The target is a ChsH2 C-terminal OB-fold domain-containing protein from Pseudomonadota, possibly a single domain of a longer chain. Its site is mostly a surface of strands, bordered by loops and a short stretch of helix.

Target sequence: MTEPVESPLAIYRRHLGRGELAYQYDPVSGRAVFYPRVAEAGRSGLEWRISRGLGSVYATTAIGTRDGGEYNVALIDLDEGFRMMSRVEGLPANEVRIGTRVQVRMRASESDGVLPVFDPVAG

Starting minibinder, 64 residues: ERRFFDNLGDYRATILLPADISDEEAEEVLRPFRDILRALERGILSDDQYFREIEEDHRRFFNQ

The predicted pose of the binder on its target:
Amino acid sequence: MTEPVESPLAIYRRHLGRGELAYQYDPVSGRAVFYPRVAEAGRSGLEWRISRGLGSVYATTAIGTRDGGEYNVALIDLDEGFRMMSRVEGLPANEVRIGTRVQVRMRASESDGVLPVFDPVAG
Amino acid sequence: ERRFFDNLGDYRATILLPADISDEEAEEVLRPFRDILRALERGILSDDQYFREIEEDHRRFFNQ
């Protein structure tokens, strides 16, 4: 049986299944790369790294529904220098603030596998 | 911080952006939040599915 070539997204998701938030590092620029991607042809490859999972809320929203439900979507700046869209849990959505310190947690989704979410941490 | 309010169908959003964000950067940041509102209004997604679709769109756009 031939193993399929594992895409960057598949690698990222495999790390999520291990409880790890993976990102890429570009040794030429010295910068983190997110979302994961293939390197351009003829260039040094991107290096996989594991985030410590600590970051701060850069932008956030509280979305309400007519049924009184409410939830959060936020942009999170990870301390390693990359940004991702996720959600902050463990607070009411309208209490999430810009600058709130957060830490990643892996959440099993009933239909979508493992997803990274963020919980507030003490400042 | 800068506050924006948006409504689409039965969904109502309060969006917080950094106080020093430029108008150009603000529009770039607001777009994905508005896309979430459109998806929710159309009944297409749980919010977890939307995050999966962002990952797939990124893969298709940059990882072909």
């Amino acid at each position: 049986m031939t193993e399929p070539v594992e895409s960057p997204l598949a690698i990222y998701r495999r790390h999520l299944g291990r409880g790890e938030l993976a990102y890429q590092y570009d040794p030429v620029s010295g910068r983190a790369v997110f979302y994961p991607r293939v390197a351009e042809a003829g260039r040094s490859g991107l290096e996989w790294r594991i985030s410590r999972g600590l970051g701060s809320v850069y932008a956030t929203t509280a979305i309400g529904t007519r049924d009184g439900g409410e939830y959060n979507v936020a942009l999170i700046d990870l301390d390693e220098g990359f940004r991702m869209m996720s959600r902050v849990e463990g607070l009411p959505a309208n209490e999430v603030r810009i600058g709130t310190r957060v830490q990643v947690r892996m959440r099993a989704s009933e239909s979508d596998g493992v997803l990274p979410v963020f919980d507030p941490v003490a400042g | 911080e800068r506050r924006f309010f948006d409504n689409l169908g039965d969904y109502r959003a309060t969006i917080l952006l950094p106080a020093d964000i430029s108008d150009e950067e603000a529009e770039e940041v607001l777009r994905p939040f508005r896309d979430i509102l459109r998806a929710l209004e159309r009944g297409i997604l749980s919010d977890d599915q939307y995050f999966r679709e962002i990952e797939e769109d990124h893969r298709r756009f940059f990882n072909q």

All structures and outcomes here are computed, and none comes from an experiment. Each step makes a few mutations in the binder and is compared with the current lead, the best design so far. Mutations made together share the result.

What do P18A and R59N do to binding? They severely impair predicted binding, and the starting design stays the lead. In that design, the binder's loop residue Pro18 rests against target Tyr58, and Arg59 in its second helix lies against target Leu9. The variant cannot be placed reliably, so its contacts are unknown. Losing proline's rigid ring may loosen the loop, though the shorter Asn59 could also contribute.

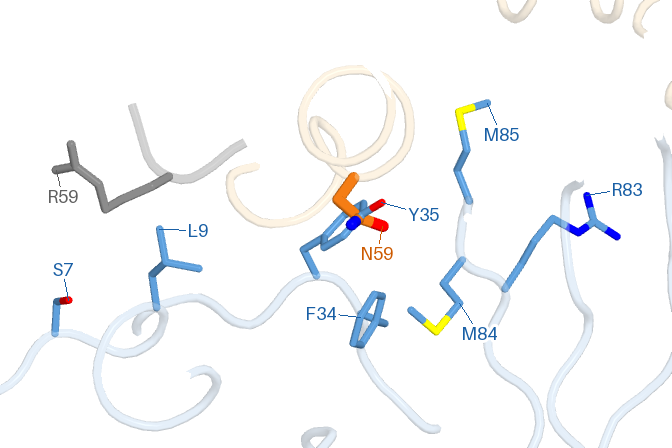
R59N, with the variant overlaid on the earlier pose, near target Leu9, Phe34 and Tyr35; the old side chain is gray, the new one orange and the target blue. Throughout, dashed lines are the polar contacts of just the one model drawn; the text follows the consensus of the predictions, so the two can differ.

Do A13R and F33L leave binding unchanged? No, predicted binding goes down. Arg13, on the binder's second strand, reaches target Ile63, which alanine only grazed. In the first helix, Phe33 covers a broad patch of target strand. Leucine keeps Thr61, Val73 and Met85 there but gives up Ala59, Thr60, Ala74 and Leu75. The reduced coverage may matter, but it cannot be separated from the new arginine.

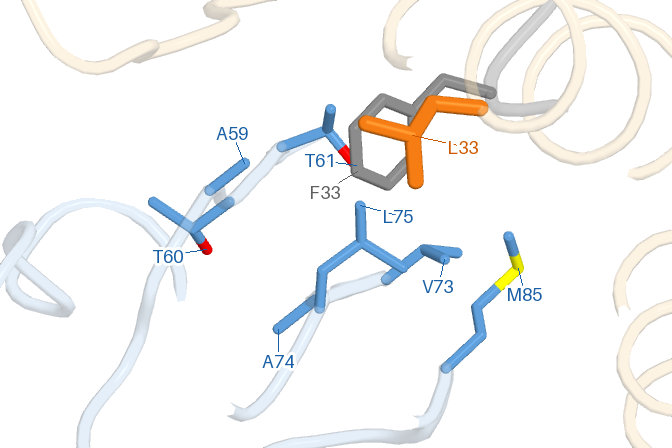
F33L beside target Thr61, Val73, Leu75 and Met85.

Do D10N and D47N confer improved recognition of the target? No, modelled recognition is about the same, and the lead stays. The binder's loop residue 10 loses its salt bridge to target Arg66 but still touches it. In the second helix, Asn47 hydrogen-bonds to target Arg87 in place of a salt bridge and leaves target Tyr71. Neighboring binder Asp48 picks up a salt bridge to Arg87, which may compensate.

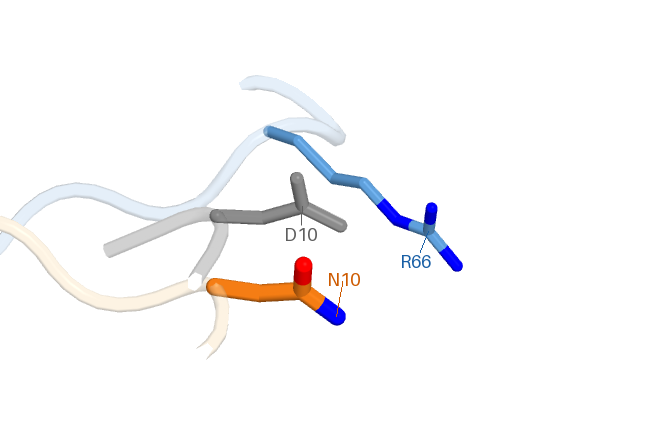
D10N beside target Arg66.

How do F33L, D48S and F51E affect binding? They weaken it in the prediction. Binder Leu33 touches only target Thr61 and Val73. In the second helix, Ser48 trades a salt bridge with target Arg107 for a hydrogen bond to Glu110. Binder Glu51 pairs with target Arg87 and Arg107 but abandons phenylalanine's contacts with Val73, Met85 and Ser86. The new charge pairs apparently fail to repay the lost nonpolar packing.

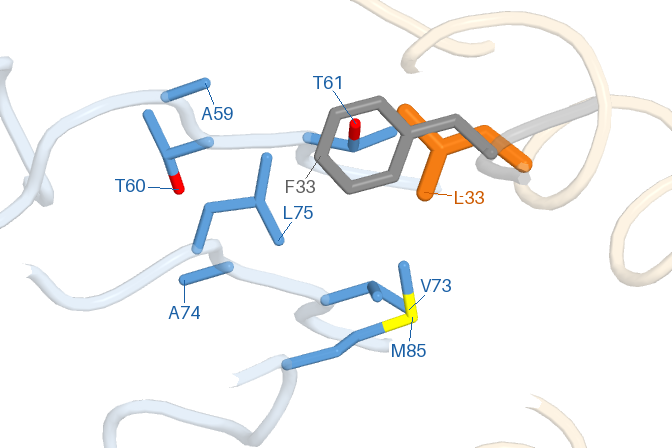
F33L among target Ala59, Thr61, Val73 and Met85.

Is binding unchanged by E24R and V29I? No, predicted binding goes up, and both mutations enter the current lead. Both lie in the binder's first helix, where position 24 makes no lasting target contact with either side chain. Val29 hardly reaches the target, whereas isoleucine, one carbon larger, settles against target Tyr58 and Leu75. Filling that gap is the likeliest explanation. Binder Asp47 also gains a salt bridge to target Arg107.

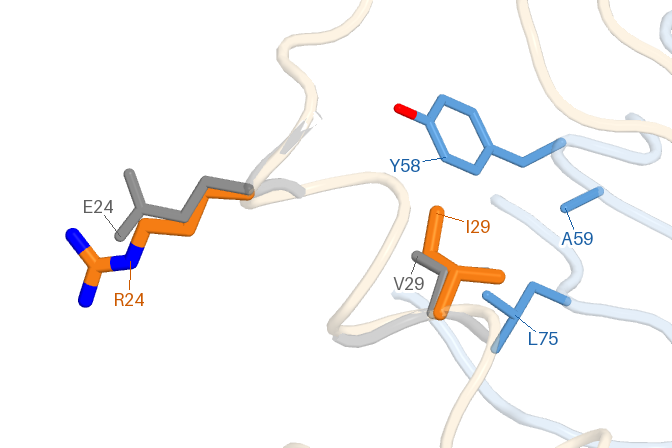
V29I and E24R, with target Tyr58, Ala59 and Leu75.

Do A13F, D48E and E55V improve recognition? No, predicted recognition worsens sharply. Binder Phe13 gains contact with target Ile63. Lengthening binder Asp48 to glutamate exchanges hydrogen bonds with target Ser109 and Ser111 for a salt bridge to Arg107, and puts its charge near the target's acidic Asp112. In the second helix, Val55 touches target Pro116 but loses glutamate's salt bridge to Arg13 and hydrogen bond to Tyr35. These lost polar links plausibly outweigh the added packing.

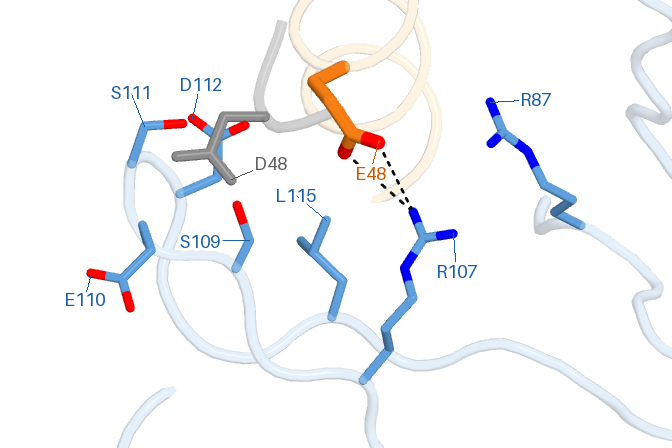
D48E near target Arg107, Ser109, Ser111 and Asp112.

What happens to binding with A13T and L17F? It is predicted to fall steeply. Both positions are on the binder's second strand and only brush the target before and after, 13 near target Thr61 to Ile63, and 17 near Ala59 and Ile98. Their own contacts do not explain the drop. Binder Phe33 loses target Ala59 and Thr60, hinting that the extra bulk shifts how the binder sits.

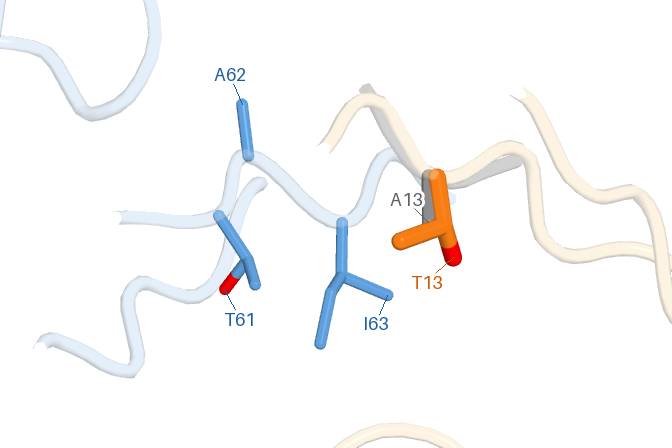
A13T beside target Thr61, Ala62 and Ile63.

Do I21T, F33Y and E55I leave binding as it is? No, computed binding goes far down. The binder's loop residue 21 remains at the fringe of target Tyr58. Binder Tyr33 hydrogen-bonds to target Thr61 and still touches Val73, but loses the rest of the patch, perhaps because its hydroxyl is hard to accommodate. Binder Ile55, like valine earlier, cannot keep the polar links to target Arg13 and Tyr35.

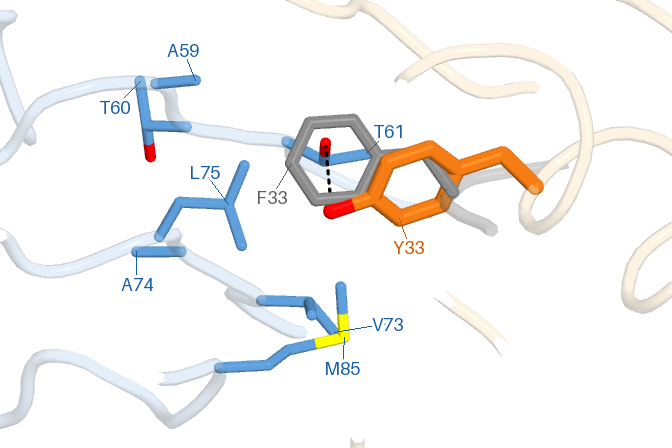
F33Y beside target Thr61, Val73 and Met85.

Do P18V and F51Q give better recognition of the target? No, modelled recognition is much worse, and no dependable bound arrangement emerges. In the current lead, binder Pro18 contacts target Tyr58 and Ile98, while Phe51 lies against target Arg87, Leu115 and Val117. Both designs lacking Pro18 lose a reliable placement, which suggests a structural role, although replacing the aromatic ring at 51 with a polar amide could be costly too.

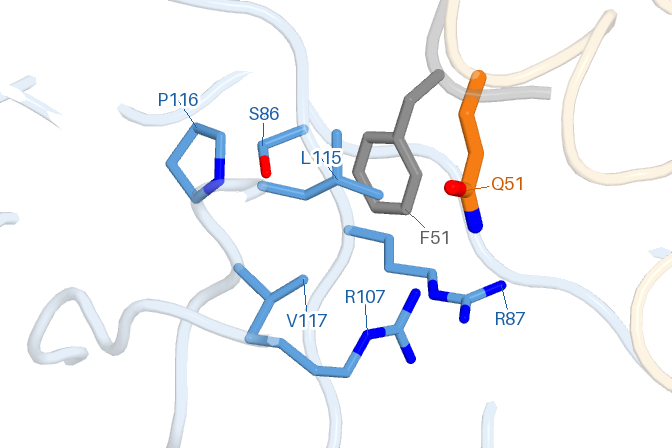
F51Q, with the variant overlaid on the earlier pose, near target Arg87, Leu115 and Val117.

What is the effect of T14M and F51K on binding? They impair predicted binding. On the binder's second strand, Met14 keeps the hydrogen bonds to target Thr61 and Ala62, as suits bonds made through the backbone. Binder Lys51 retains target Leu115, loses Arg87 and Val117, and brings a positive charge close to target Arg13. With glutamate, glutamine and lysine all appearing in poorer designs, this position seems to prefer a large nonpolar group.

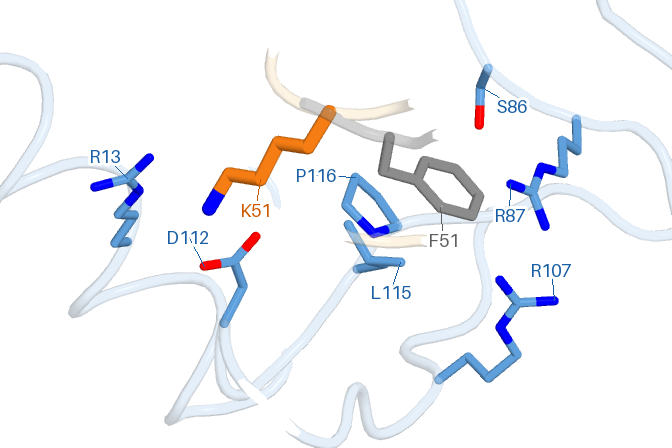
F51K near target Arg13, Arg87 and Leu115.

Is binding unaffected by G9A, I15L and F33L? No, it is expected to drop greatly. The binder's loop residue 9 has no persistent target contact either way, and strand residue 15 still meets target Thr61. Binder Leu33 holds only target Val73, while neighboring binder Pro32 and Ile36 lose target Met85 and Val73, respectively. The first helix appears less well seated, although alanine could also strain a loop that relies on glycine's flexibility.

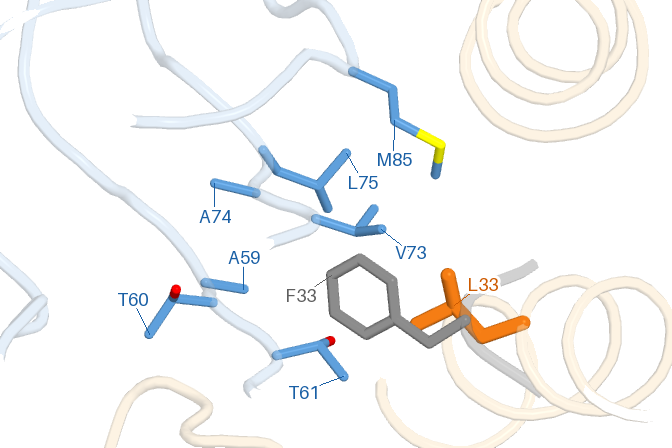
F33L with target Thr61, Val73, Ala74 and Met85.

Do F33I and H58V confer improved recognition? No, predicted recognition is essentially unaffected, and neither is kept. Binder Ile33 touches just target Thr61 and Val73. In the second helix, Val58 keeps contact with target Met85 but loses histidine's hydrogen bond to that residue's backbone, along with Phe34, Tyr35 and Met84. The contacts do not explain why these losses are tolerated. Phe33 is evidently replaceable in this combination, so reduced coverage alone cannot account for the earlier declines.

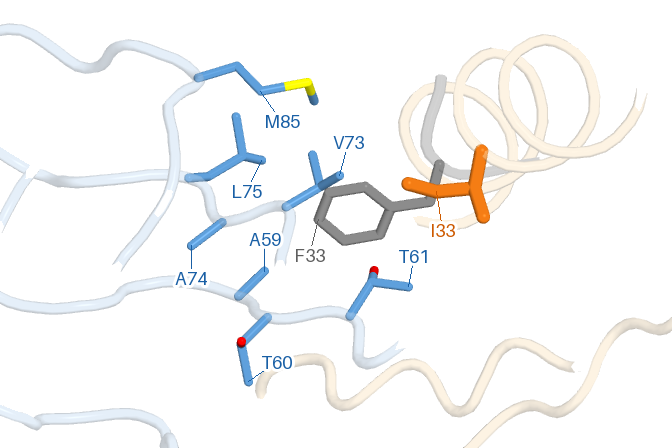
F33I beside target Thr61, Val73 and Met85.

What do Y11V and L37M do to binding? They leave predicted binding roughly unchanged, and the current lead stands. On the binder's second strand, Tyr11 lies against target Ile63, Thr65 and Tyr71, whereas valine makes only glancing contact. Met37 in the first helix takes over leucine's contact with target Ile63, and binder Ala13 now meets it too. This side chain stays covered, which may offset the missing ring.

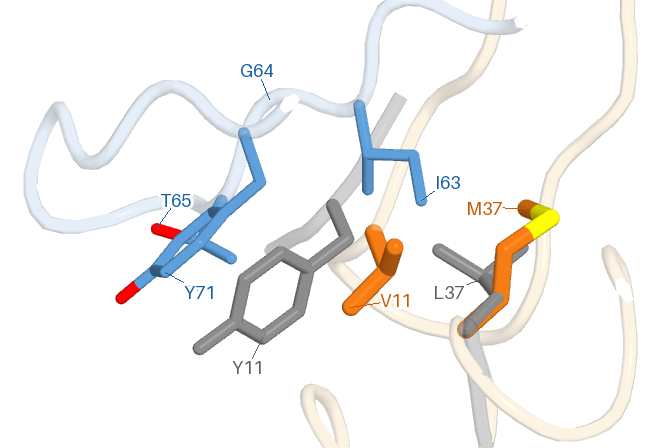
Y11V and L37M near target Ile63, Thr65 and Tyr71.

Do D48T and E55Y leave binding unchanged? No, modelled binding goes down. Binder Thr48 loses the hydrogen bonds to target Ser109 and Ser111. Binder Tyr55 spreads across target Tyr35, Leu115 and Pro116 but forfeits the salt bridge to Arg13 and the hydrogen bond to Tyr35. Once more, added packing does not seem to make up for well-placed acidic groups.

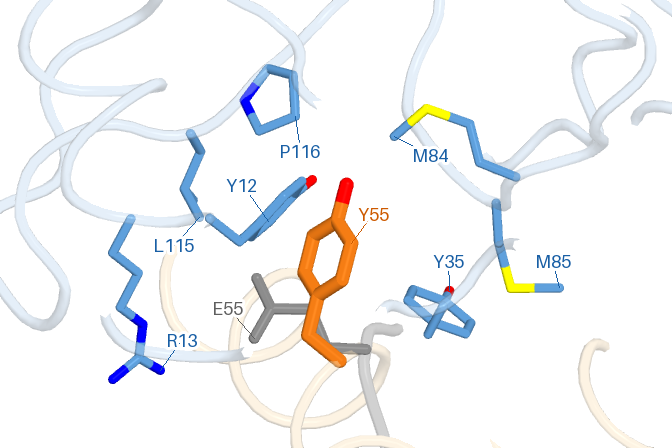
E55Y among target Arg13, Tyr35, Leu115 and Pro116.

Do I15T and L40V improve recognition of the target? Yes, predicted recognition improves, and both join the current lead. Binder Thr15 preserves isoleucine's contact with target Thr61 and adds a hydrogen bond to it. Threonine's branched shape suits a strand, and its hydroxyl suits this polar neighbor. In the first helix, the smaller Val40 still reaches target Ile63 and Tyr71. The new bond is a plausible cause, though neither mutation is tried alone.

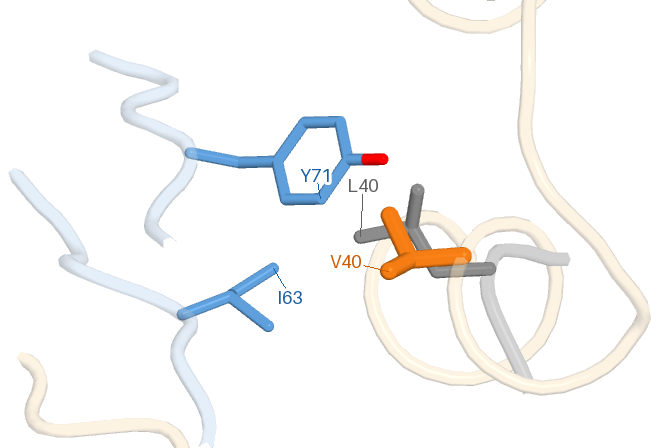
L40V beside target Ile63 and Tyr71.

How do D35R, E55D and H58N affect binding? They enhance predicted binding, and all three are carried forward. Position 35 in the binder's first helix has no stable target contact before or after. Binder Asp55 keeps the salt bridge to target Arg13 and restores a hydrogen bond to Tyr35 that glutamate lacks in the preceding lead. Binder Asn58 retains contact with target Phe34, Tyr35 and Met85, including the bond to Met85's backbone, but loses Met84 and the bond to Phe34's backbone. Shorter polar side chains may fit here more comfortably.

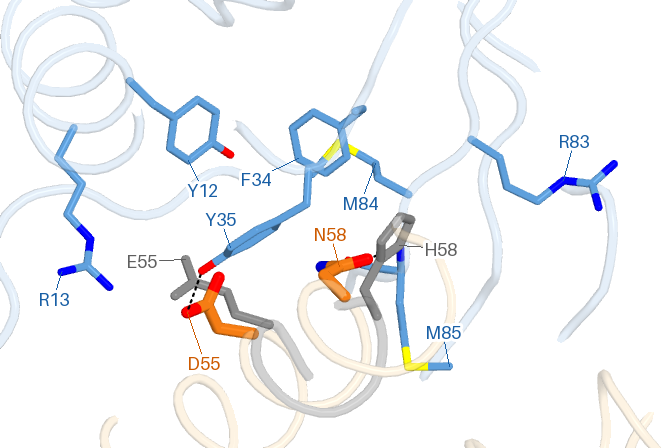
H58N and E55D near target Arg13, Phe34, Tyr35 and Met85.

This last design is the best overall, with a confidently modelled interface and far better predicted binding than the start. It carries I15T, E24R, V29I, D35R, L40V, E55D and H58N.

Final sequence: ERRFFDNLGDYRATTLLPADISDREAEEILRPFRRILRAVERGILSDDQYFREIDEDNRRFFNQ

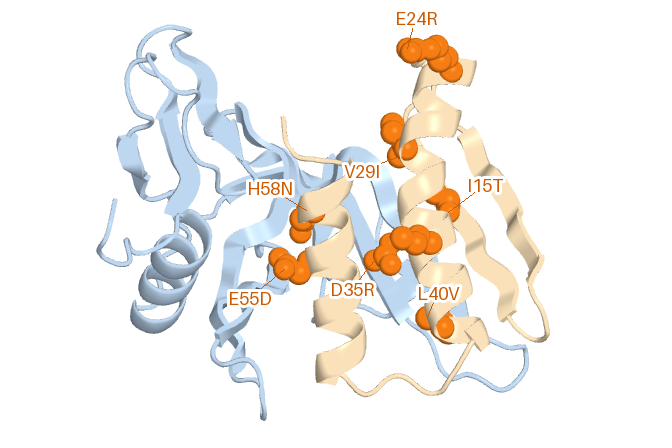
The whole final complex, with the target pale blue, the binder pale orange and the side chains that differ from the start as orange spheres.

The predictions favor a binder strand whose residues 12, 14 and 16 pair through the backbone with target Gly64, Ala62 and Thr60. They favor threonine at 15 facing target Thr61, and proline at 18 beside target Tyr58. The first helix supplies nonpolar packing: isoleucine at 29 against target Tyr58, phenylalanine at 33 over Thr61, Val73 and Met85 (isoleucine is tolerated in one combination), and aliphatic residues at 37 and 40 against Ile63.

In the second helix, the predictions favor phenylalanine at 51 against target Leu115 and Val117, surrounded by short polar side chains: binder Asp48 for target Ser109 and Ser111, Asp55 for target Arg13 and Tyr35, and Asn58 for the backbone of target Met85. They disfavor designs that replace Pro18 or Asp48, enlarge Ala13, put leucine or tyrosine at 33, make 51 polar or charged, or remove the acid at 55. Since every step combines mutations, each of these preferences remains an inference.